The target is an HMA domain-containing protein from the Microgenomates group.

Target sequence (residues written without a prefix): MTTIIKLSNLTCPACQKVTQNRIGKISGVTEVKVDLVSGKAEINAGRVINNEEVTAALQGTPYQIV

Starting antibody Fv (heavy chain H: and light chain L:, each numbered sequentially): VH: EVQLQQSGPELVKPGASVKMSCKASGYTFTKYDMHWVKQKPGQGLEWIGYIVTYDGIAKYNEKFKGKATLTSDKSSSTAYMELSSLASEDSAVYYCARPDGSGSFGYWGQGTLVTVSA VL: NIMMTQSPSSLAVSAGEKVTMSCKSSQSLLEEDFNINFLAWYQQKPGQSPKLLIYWGSNRESGVPDRFTGSGSGTDFTLTISSVQAEDLAVYYCHQLAPPQTFGGGTKLEIK

Predicted complex (target, then binder):
Amino acid sequence: MTTIIKLSNLTCPACQKVTQNRIGKISGVTEVKVDLVSGKAEINAGRVINNEEVTAALQGTPYQIV
Amino acid sequence: EVQLQQSGPELVKPGASVKMSCKASGYTFTKYDMHWVKQKPGQGLEWIGYIVTYDGIAKYNEKFKGKATLTSDKSSSTAYMELSSLASEDSAVYYCARPDGSGSFGYWGQGTLVTVSA
Amino acid sequence: NIMMTQSPSSLAVSAGEKVTMSCKSSQSLLEEDFNINFLAWYQQKPGQSPKLLIYWGSNRESGVPDRFTGSGSGTDFTLTISSVQAEDLAVYYCHQLAPPQTFGGGTKLEIK
Repeated sequence: MTTIIKLSNLTCPACQKVTQNRIGKISGVTEVKVDLVSGKAEINAGRVINNEEVTAALQGTPYQIV
Repeated sequence: EVQLQQSGPELVKPGASVKMSCKASGYTFTKYDMHWVKQKPGQGLEWIGYIVTYDGIAKYNEKFKGKATLTSDKSSSTAYMELSSLASEDSAVYYCARPDGSGSFGYWGQGTLVTVSA
Repeated sequence: NIMMTQSPSSLAVSAGEKVTMSCKSSQSLLEEDFNINFLAWYQQKPGQSPKLLIYWGSNRESGVPDRFTGSGSGTDFTLTISSVQAEDLAVYYCHQLAPPQTFGGGTKLEIK
């Protein structure tokens, strides 16, 4: 199952790595692809991943769901 | 060369609104969000929020919701901030700032002075 | 919300002296897996816009003299000026990057 969200403040390759790593730690997530140009995060998991889980995973980083 | 050129100083009466601009040049405007920062005379810095220049979506510090409105115009590479219901505590210099690759503010406008006089 | 506390609020030193100033956050700013601290330091000279000095806690911005050093991690950060110059007269601010973003109250540096 694929959940697509949009993130802000993605200005660099380090931003991509941090967001992919944090979201990838959510239980049930198998793959995360973050595109720096569009800001889209493509989240592959065995279930739907909700916005609250992503927000919690990104807490303490500059990045937000938009 | 990256430049952020802000509009000139504003002298306004309490209760009025003011809209200031931040014209960007030297980079692709839609690749970086635009942040806004308040500084009262002789005081520190307060983060207001940012506009996602690609989509036009704004995010705000809760303290400034209802006070500030952030917009942008891709065609002119310009970000705007409007302040409403002006009061003496709104007298400040307002900066636009662009993050660099670290997320830190590598580029700042020269500031727009807003003076609210009774 | 993350509170940022800077100390001292002001200090005066002679040119050539070493200066240290502190910035403390109420929560860790460290992204452990990549060893990135979401903290910046800015210099604001009288009548000027802030200028970025240090990003990610310890990385010097291009064009910033090597006398400026950022150090620390997690919740405790230090800006050090190894030999203060007259042009270093400014207020120095730390900045944490997680929304809502916050700045420290500033450290004003004066040259005797």

All structures and effects on binding are computed predictions, not measurements.

## Trial 1

Problem: H:D33 hydrogen-bonds to the backbone of target N9. Would D to S at position H:33 likely loosen the binder's hold?

Solution: Yes, it likely would, so the starting design remains the parent sequence. Serine still bonds to N9, but the pose shifts. New contacts with target T11, C12 and Y63 apparently cannot replace those lost between H:H35 and N9 and between H:Y50 and target S8.

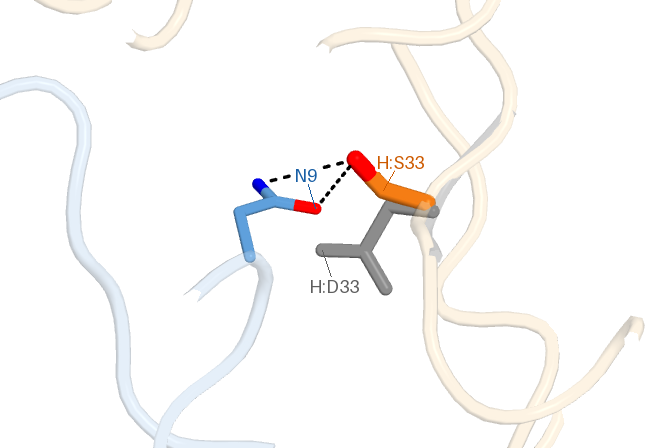
D to S at position H:33, with the old binder overlaid on the new pose: old side chain gray, new orange, target N9 blue. Dashes in these pictures mark polar contacts in a single prediction; some don't hold up in repeat predictions, and the text doesn't count them.

## Trial 2

Problem: H:V52 grazes target S8 and V66. Any binding penalty from V to I at position H:52?

Solution: Yes, a predicted penalty. Isoleucine packs against V66, but H:I57 loses that contact and H:H35 loses its bond to target N9. The extra bulk may displace its neighbors.

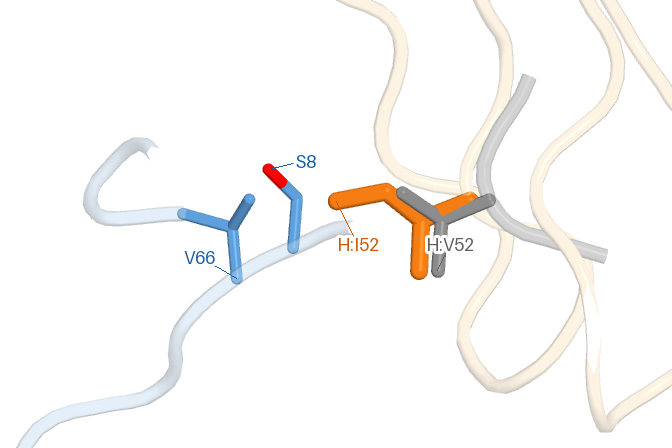
V to I at position H:52, with target S8 and V66.

## Trial 3

Problem: H:I57 rests on target V66 and L:A98 on G60, while L:E31 touches V18 and forms a salt bridge with R22. Do I to T at position H:57, E to G at position L:31 and A to T at position L:98 together raise affinity?

Solution: No, predicted affinity falls sharply. No reliable pose emerges. Losing the salt bridge may contribute, but the mutations cannot be judged separately.

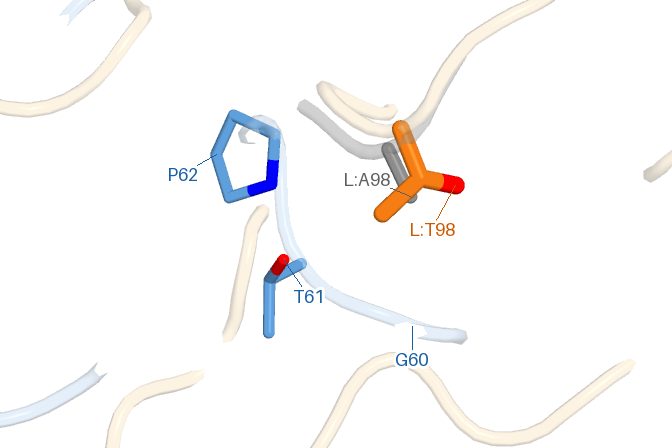
A to T at position L:98, with target G60, T61 and P62.

## Trial 4

Problem: H:D100, in CDR-H3, bonds through its backbone to target T11. Does D to S at position H:100 retain, exceed or fall short of the parent sequence's binding?

Solution: It is predicted to exceed it and is carried forward. The backbone bond persists, and H:G101 also bonds to T11. A small, neutral side chain may let the loop settle more favorably.

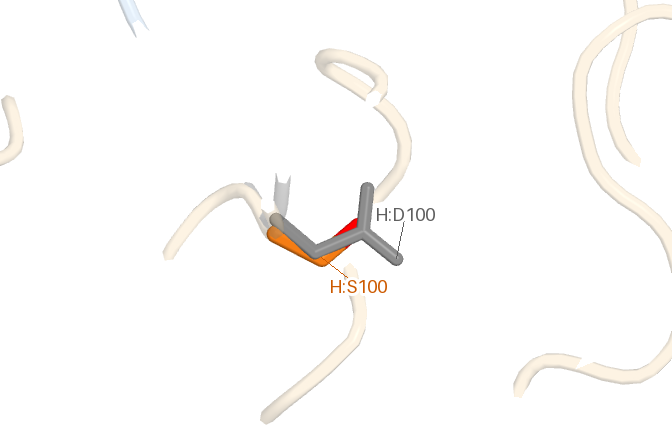
D to S at position H:100, with no target residue near enough to draw.

## Trial 5

Problem: The H:G101 backbone bonds to target T11. Will the target be bound less tightly after G to I at position H:101?

Solution: No, about equally tightly in the prediction, and the parent sequence stays. Isoleucine keeps the bond and adds packing against target C12, suggesting that the backbone matters more here than added bulk.

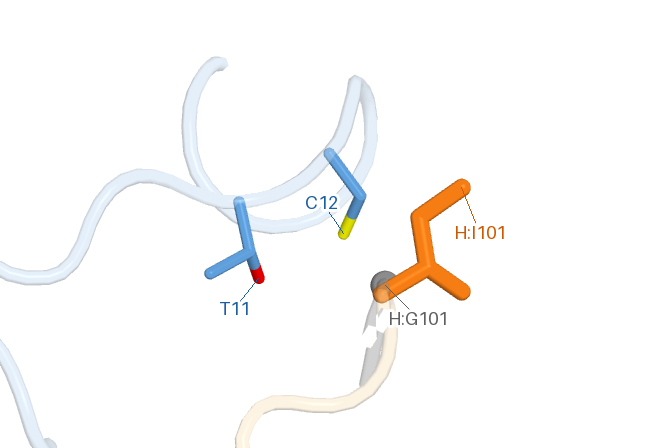
G to I at position H:101, with target T11 and C12.

## Trial 6

Problem: H:H35 bonds to target N9, the H:S100 backbone bonds to T11, and L:E31 engages V18 and R22. Is a variant with H to Y at position H:35, S to H at position H:100 and E to W at position L:31 expected to keep, gain or lose binding?

Solution: It is likely to lose a great deal. The complex cannot be placed with confidence. All three side chains grow, so crowding is plausible, but no single culprit can be named.

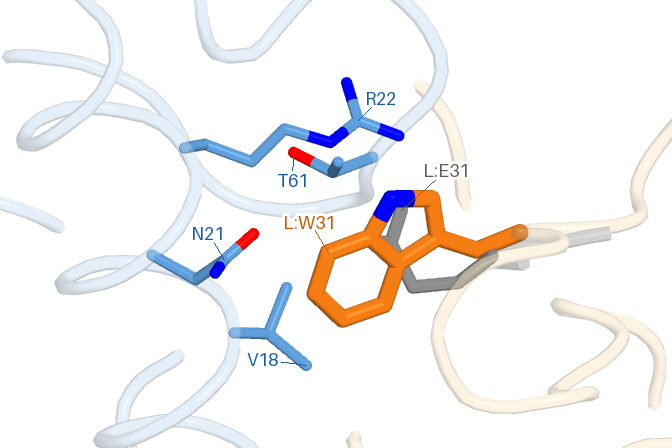
E to W at position L:31, with target V18, N21, R22 and T61.

## Trial 7

Problem: H:I57, in CDR-H2, lies against target V66. Would I to R at position H:57 likely compromise the hold?

Solution: Yes, it probably would. Arginine keeps the packing and adds a hydrogen bond to the V66 backbone, so the contacts do not explain the loss. Placing a charge beside valine may be costly.

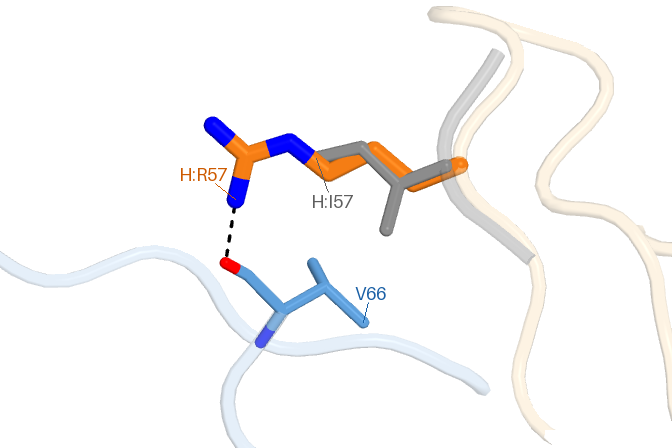
I to R at position H:57, with target V66.

## Trial 8

Problem: H:Y50 both packs against and hydrogen-bonds to target S8 and Q64. Any binding penalty from Y to W at position H:50?

Solution: Yes, a penalty is computed. Tryptophan preserves the packing but loses the hydrogen bonds, suggesting that this polar patch favors tyrosine's hydroxyl over a larger ring.

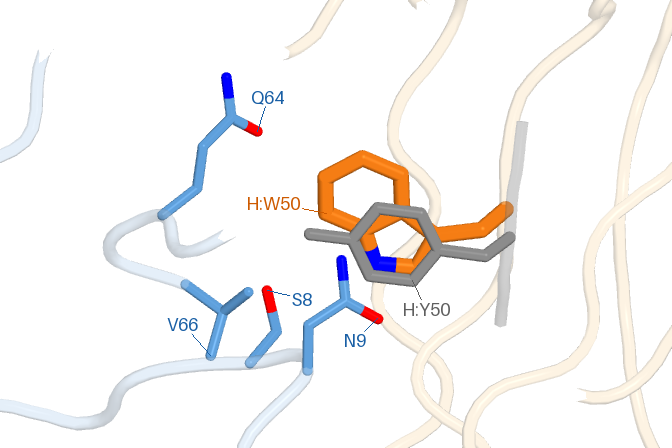
Y to W at position H:50, with target S8, N9, Q64 and V66.

## Trial 9

Problem: H:K31, in CDR-H1, only brushes target L10. Is K to L at position H:31 a gain-of-affinity mutation?

Solution: No, it reduces predicted affinity. Leucine reaches target V37, but H:H35 loses its bond to N9, which may be worth more than the new hydrophobic contact.

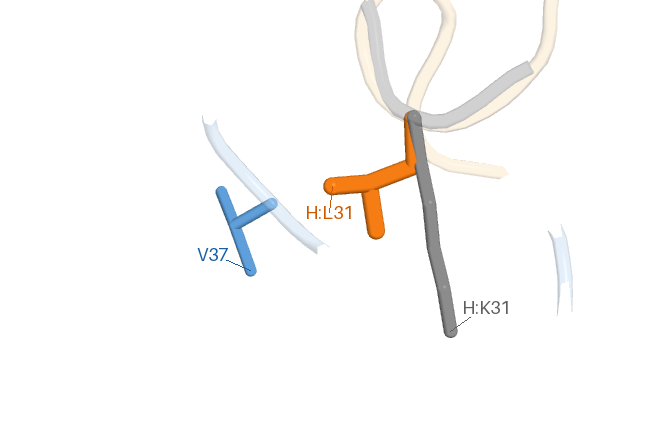
K to L at position H:31, with target V37.

## Trial 10

Problem: H:Y54 makes only glancing contact with target K6, V37 and S38. Does Y to T at position H:54 retain, exceed or fall short of the parent sequence's binding?

Solution: Its modelled binding exceeds it, making this the new parent sequence. Threonine hydrogen-bonds to K6, and H:D55 now packs against that lysine. The shorter side chain probably positions its hydroxyl better.

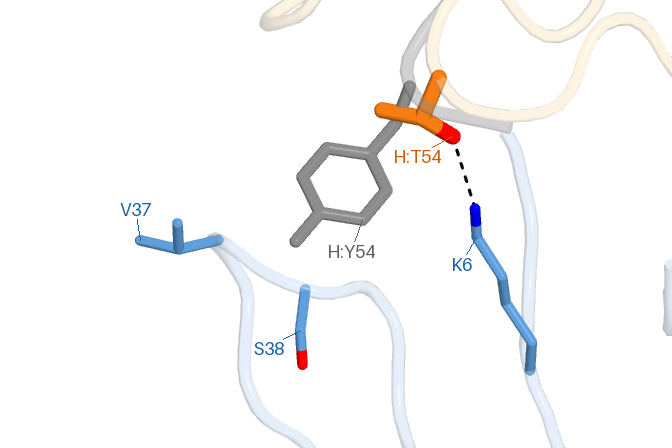
Y to T at position H:54, with target K6, V37 and S38.

## Trial 11

Problem: L:E31, in CDR-L1, packs against V18 and pairs with R22 on the target's helix. Will the target be bound less tightly after E to P at position L:31?

Solution: Yes, far less tightly, by prediction. Proline merely skims target R22 and T61, and heavy-chain packing on N9 and K6 also lapses. The missing salt bridge is a likely cause, though proline may also distort the loop.

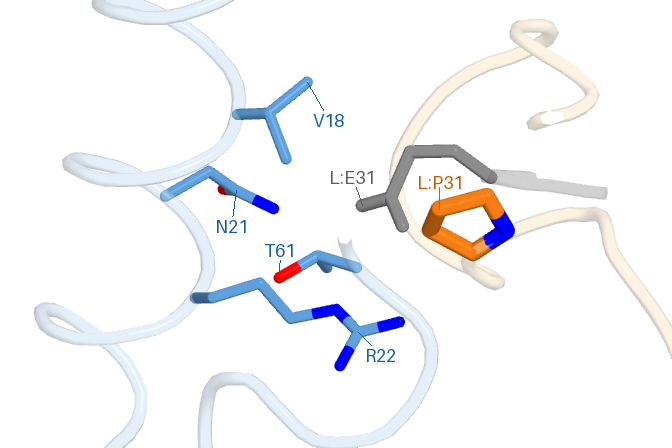
E to P at position L:31, with target V18, N21, R22 and T61.

## Trial 12

Problem: H:T54 bonds to target K6, H:G103 scarcely reaches T11, and L:E31 engages V18 and R22. Should T to Y at position H:54, G to D at position H:103 and E to D at position L:31 together keep, gain or lose binding?

Solution: They are expected to lose binding. H:D103 bonds to target T11 and Y63 and packs against P62 and Y63, while L:D31 keeps only the salt bridge. H:Y54 gives up the K6 bond, and undoing Trial 10 plausibly explains the loss.

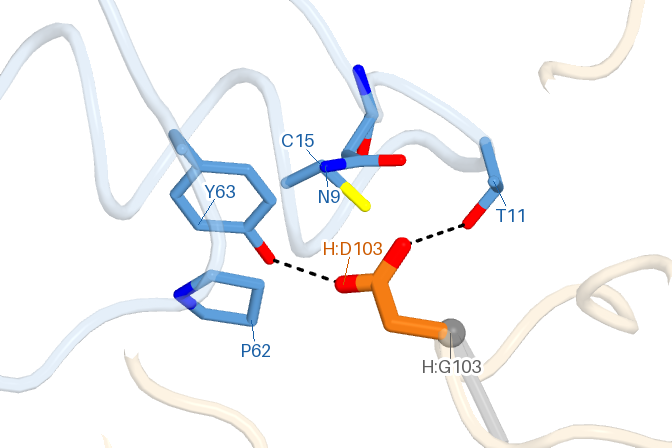
G to D at position H:103, with target N9, T11, C15, P62 and Y63.

## Trial 13

Problem: L:E31 contacts target V18 and R22. Would E to D at position L:31 alone likely compromise the hold?

Solution: Unlikely; the predicted hold stays about the same, and the parent sequence stands. Aspartate keeps the V18 packing and the salt bridge. The same heavy-chain packing lapses as with proline, so proline's penalty probably arises locally.

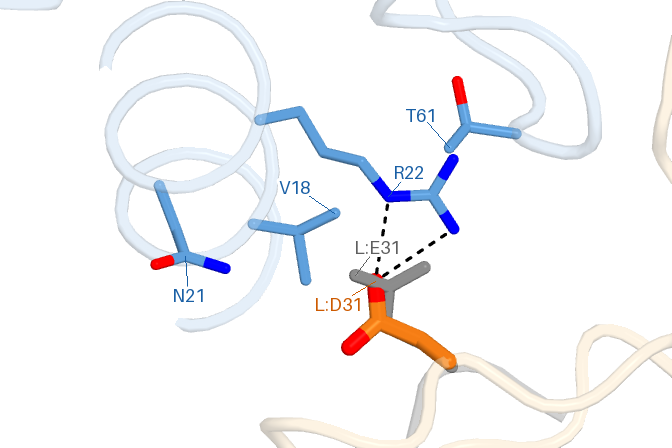
E to D at position L:31, with target V18, N21, R22 and T61.

## Trial 14

Problem: H:D55 packs and forms a salt bridge with target K6, the H:G101 backbone bonds to T11, and H:G103 grazes T11. Any binding penalty from combining D to N at position H:55, G to P at position H:101 and G to D at position H:103?

Solution: None; a bonus is predicted, and all three enter the parent sequence. H:N55 loses the salt bridge, H:P101 keeps the backbone bond, and H:D103 bonds to target T11 and Y63 while resting on P62. L:W56 gains contact with target C12. The new bonds and a stiffer loop may both help, but no mutation is tested alone.

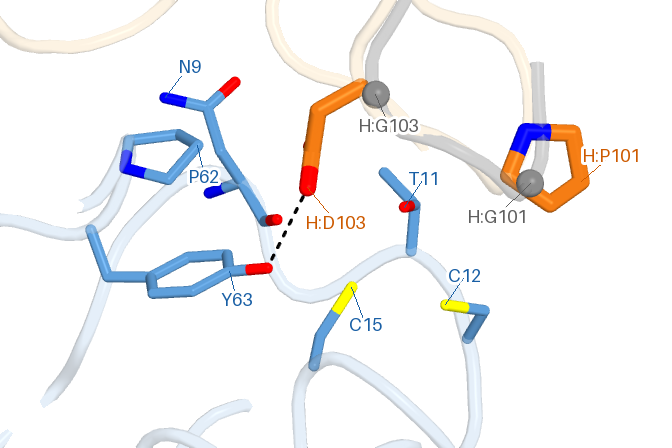
G to D at position H:103 and G to P at position H:101, with target N9, T11, C12, C15, P62 and Y63.

## Trial 15

Problem: H:D103 bonds to target T11 and Y63 and touches P62. Is D to F at position H:103 a gain-of-affinity mutation?

Solution: No, computed affinity drops. Phenylalanine lies against target N9 and P62 but cannot supply the hydrogen bonds. The hydroxyls of T11 and Y63 appear to prefer a polar partner.

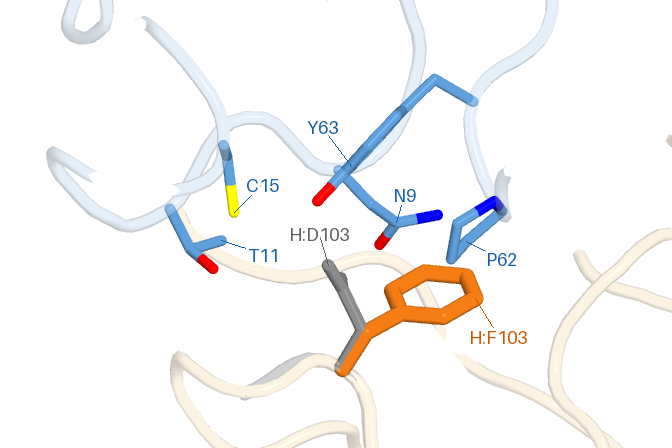
D to F at position H:103, with target N9, T11, C15, P62 and Y63.

## Trial 16

Problem: H:I57 touches target V66, L:F38 touches T61 and P62, and L:P99 touches P62 and Q64. With I to L at position H:57, F to Y at position L:38 and P to T at position L:99, does the variant retain, exceed or fall short of the parent sequence's binding?

Solution: It is predicted to fall far short. The pose is too uncertain to read contacts from. Packing around P62 may be sensitive to shape and added hydroxyls, though any of these mutations could be responsible.

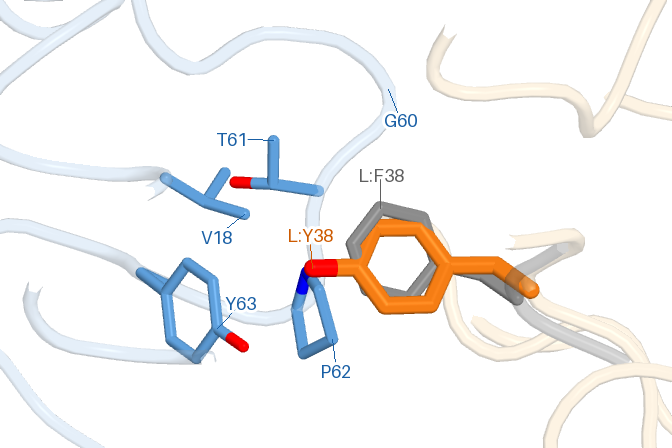
F to Y at position L:38, overlaid on the earlier design's pose, with target V18, G60, T61, P62 and Y63.

## Trial 17

Problem: L:F34 lies along target K17, V18 and N21. Will the target be bound less tightly after F to L at position L:34?

Solution: No, modelled binding is about equal, and the parent sequence is kept. Leucine covers target A14, K17 and V18, while L:F38 gains V18 and L:W56 loses C12. This helix face seems to accept a hydrophobic side chain without a ring.

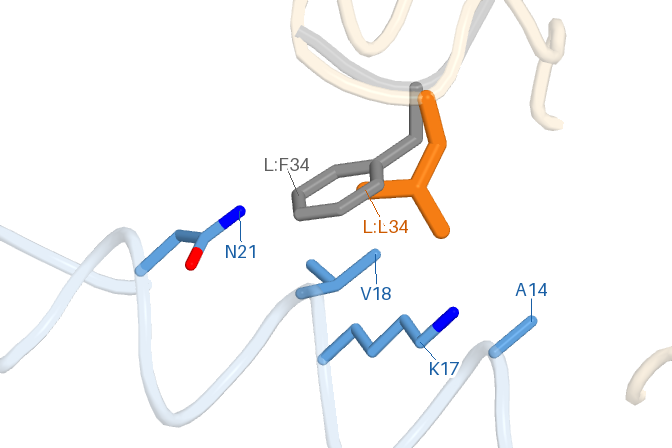
F to L at position L:34, with target A14, K17, V18 and N21.

## What the predictions favor

The best design comes from Trial 14 and is predicted to bind far better than the start. It carries H:T54, H:N55, H:S100, H:P101 and H:D103, with the light chain unchanged.

Final sequence: VH: EVQLQQSGPELVKPGASVKMSCKASGYTFTKYDMHWVKQKPGQGLEWIGYIVTTNGIAKYNEKFKGKATLTSDKSSSTAYMELSSLASEDSAVYYCARPSPSDSFGYWGQGTLVTVSA VL: NIMMTQSPSSLAVSAGEKVTMSCKSSQSLLEEDFNINFLAWYQQKPGQSPKLLIYWGSNRESGVPDRFTGSGSGTDFTLTISSVQAEDLAVYYCHQLAPPQTFGGGTKLEIK

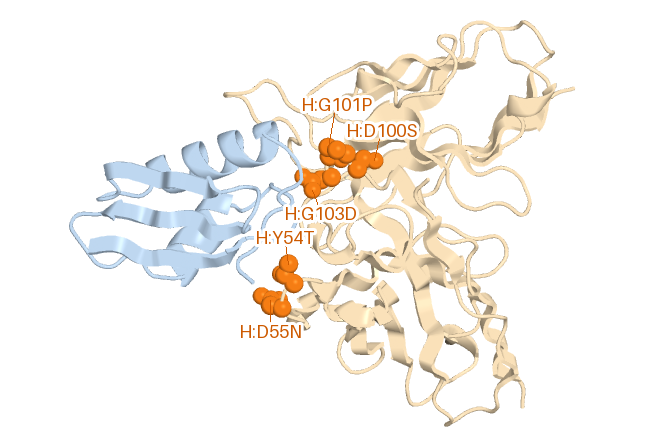
The final complex, with the target pale blue, the binder pale orange and side chains that differ from the start as orange spheres.

On the heavy chain, the predictions favor hydrogen-bonding partners: H:D33 and H:H35 for target N9, H:Y50 for S8 and Q64, H:T54 for K6, and H:D103 for T11 and Y63. They also favor a small, neutral residue at H:100, a backbone bond from H:101 to T11, and the aliphatic pair H:V52 and H:I57 against V66.

On the light chain, they favor an acidic side chain at L:31 facing target R22 and accept either phenylalanine or leucine at L:34. The nonpolar L:F38 and L:P99 around target P62 seem worth preserving, though they change only in combination.

The predictions discourage proline at L:31, arginine at H:57, and hydrophobic contacts gained at the expense of hydrogen bonds, especially the one between H:H35 and target N9.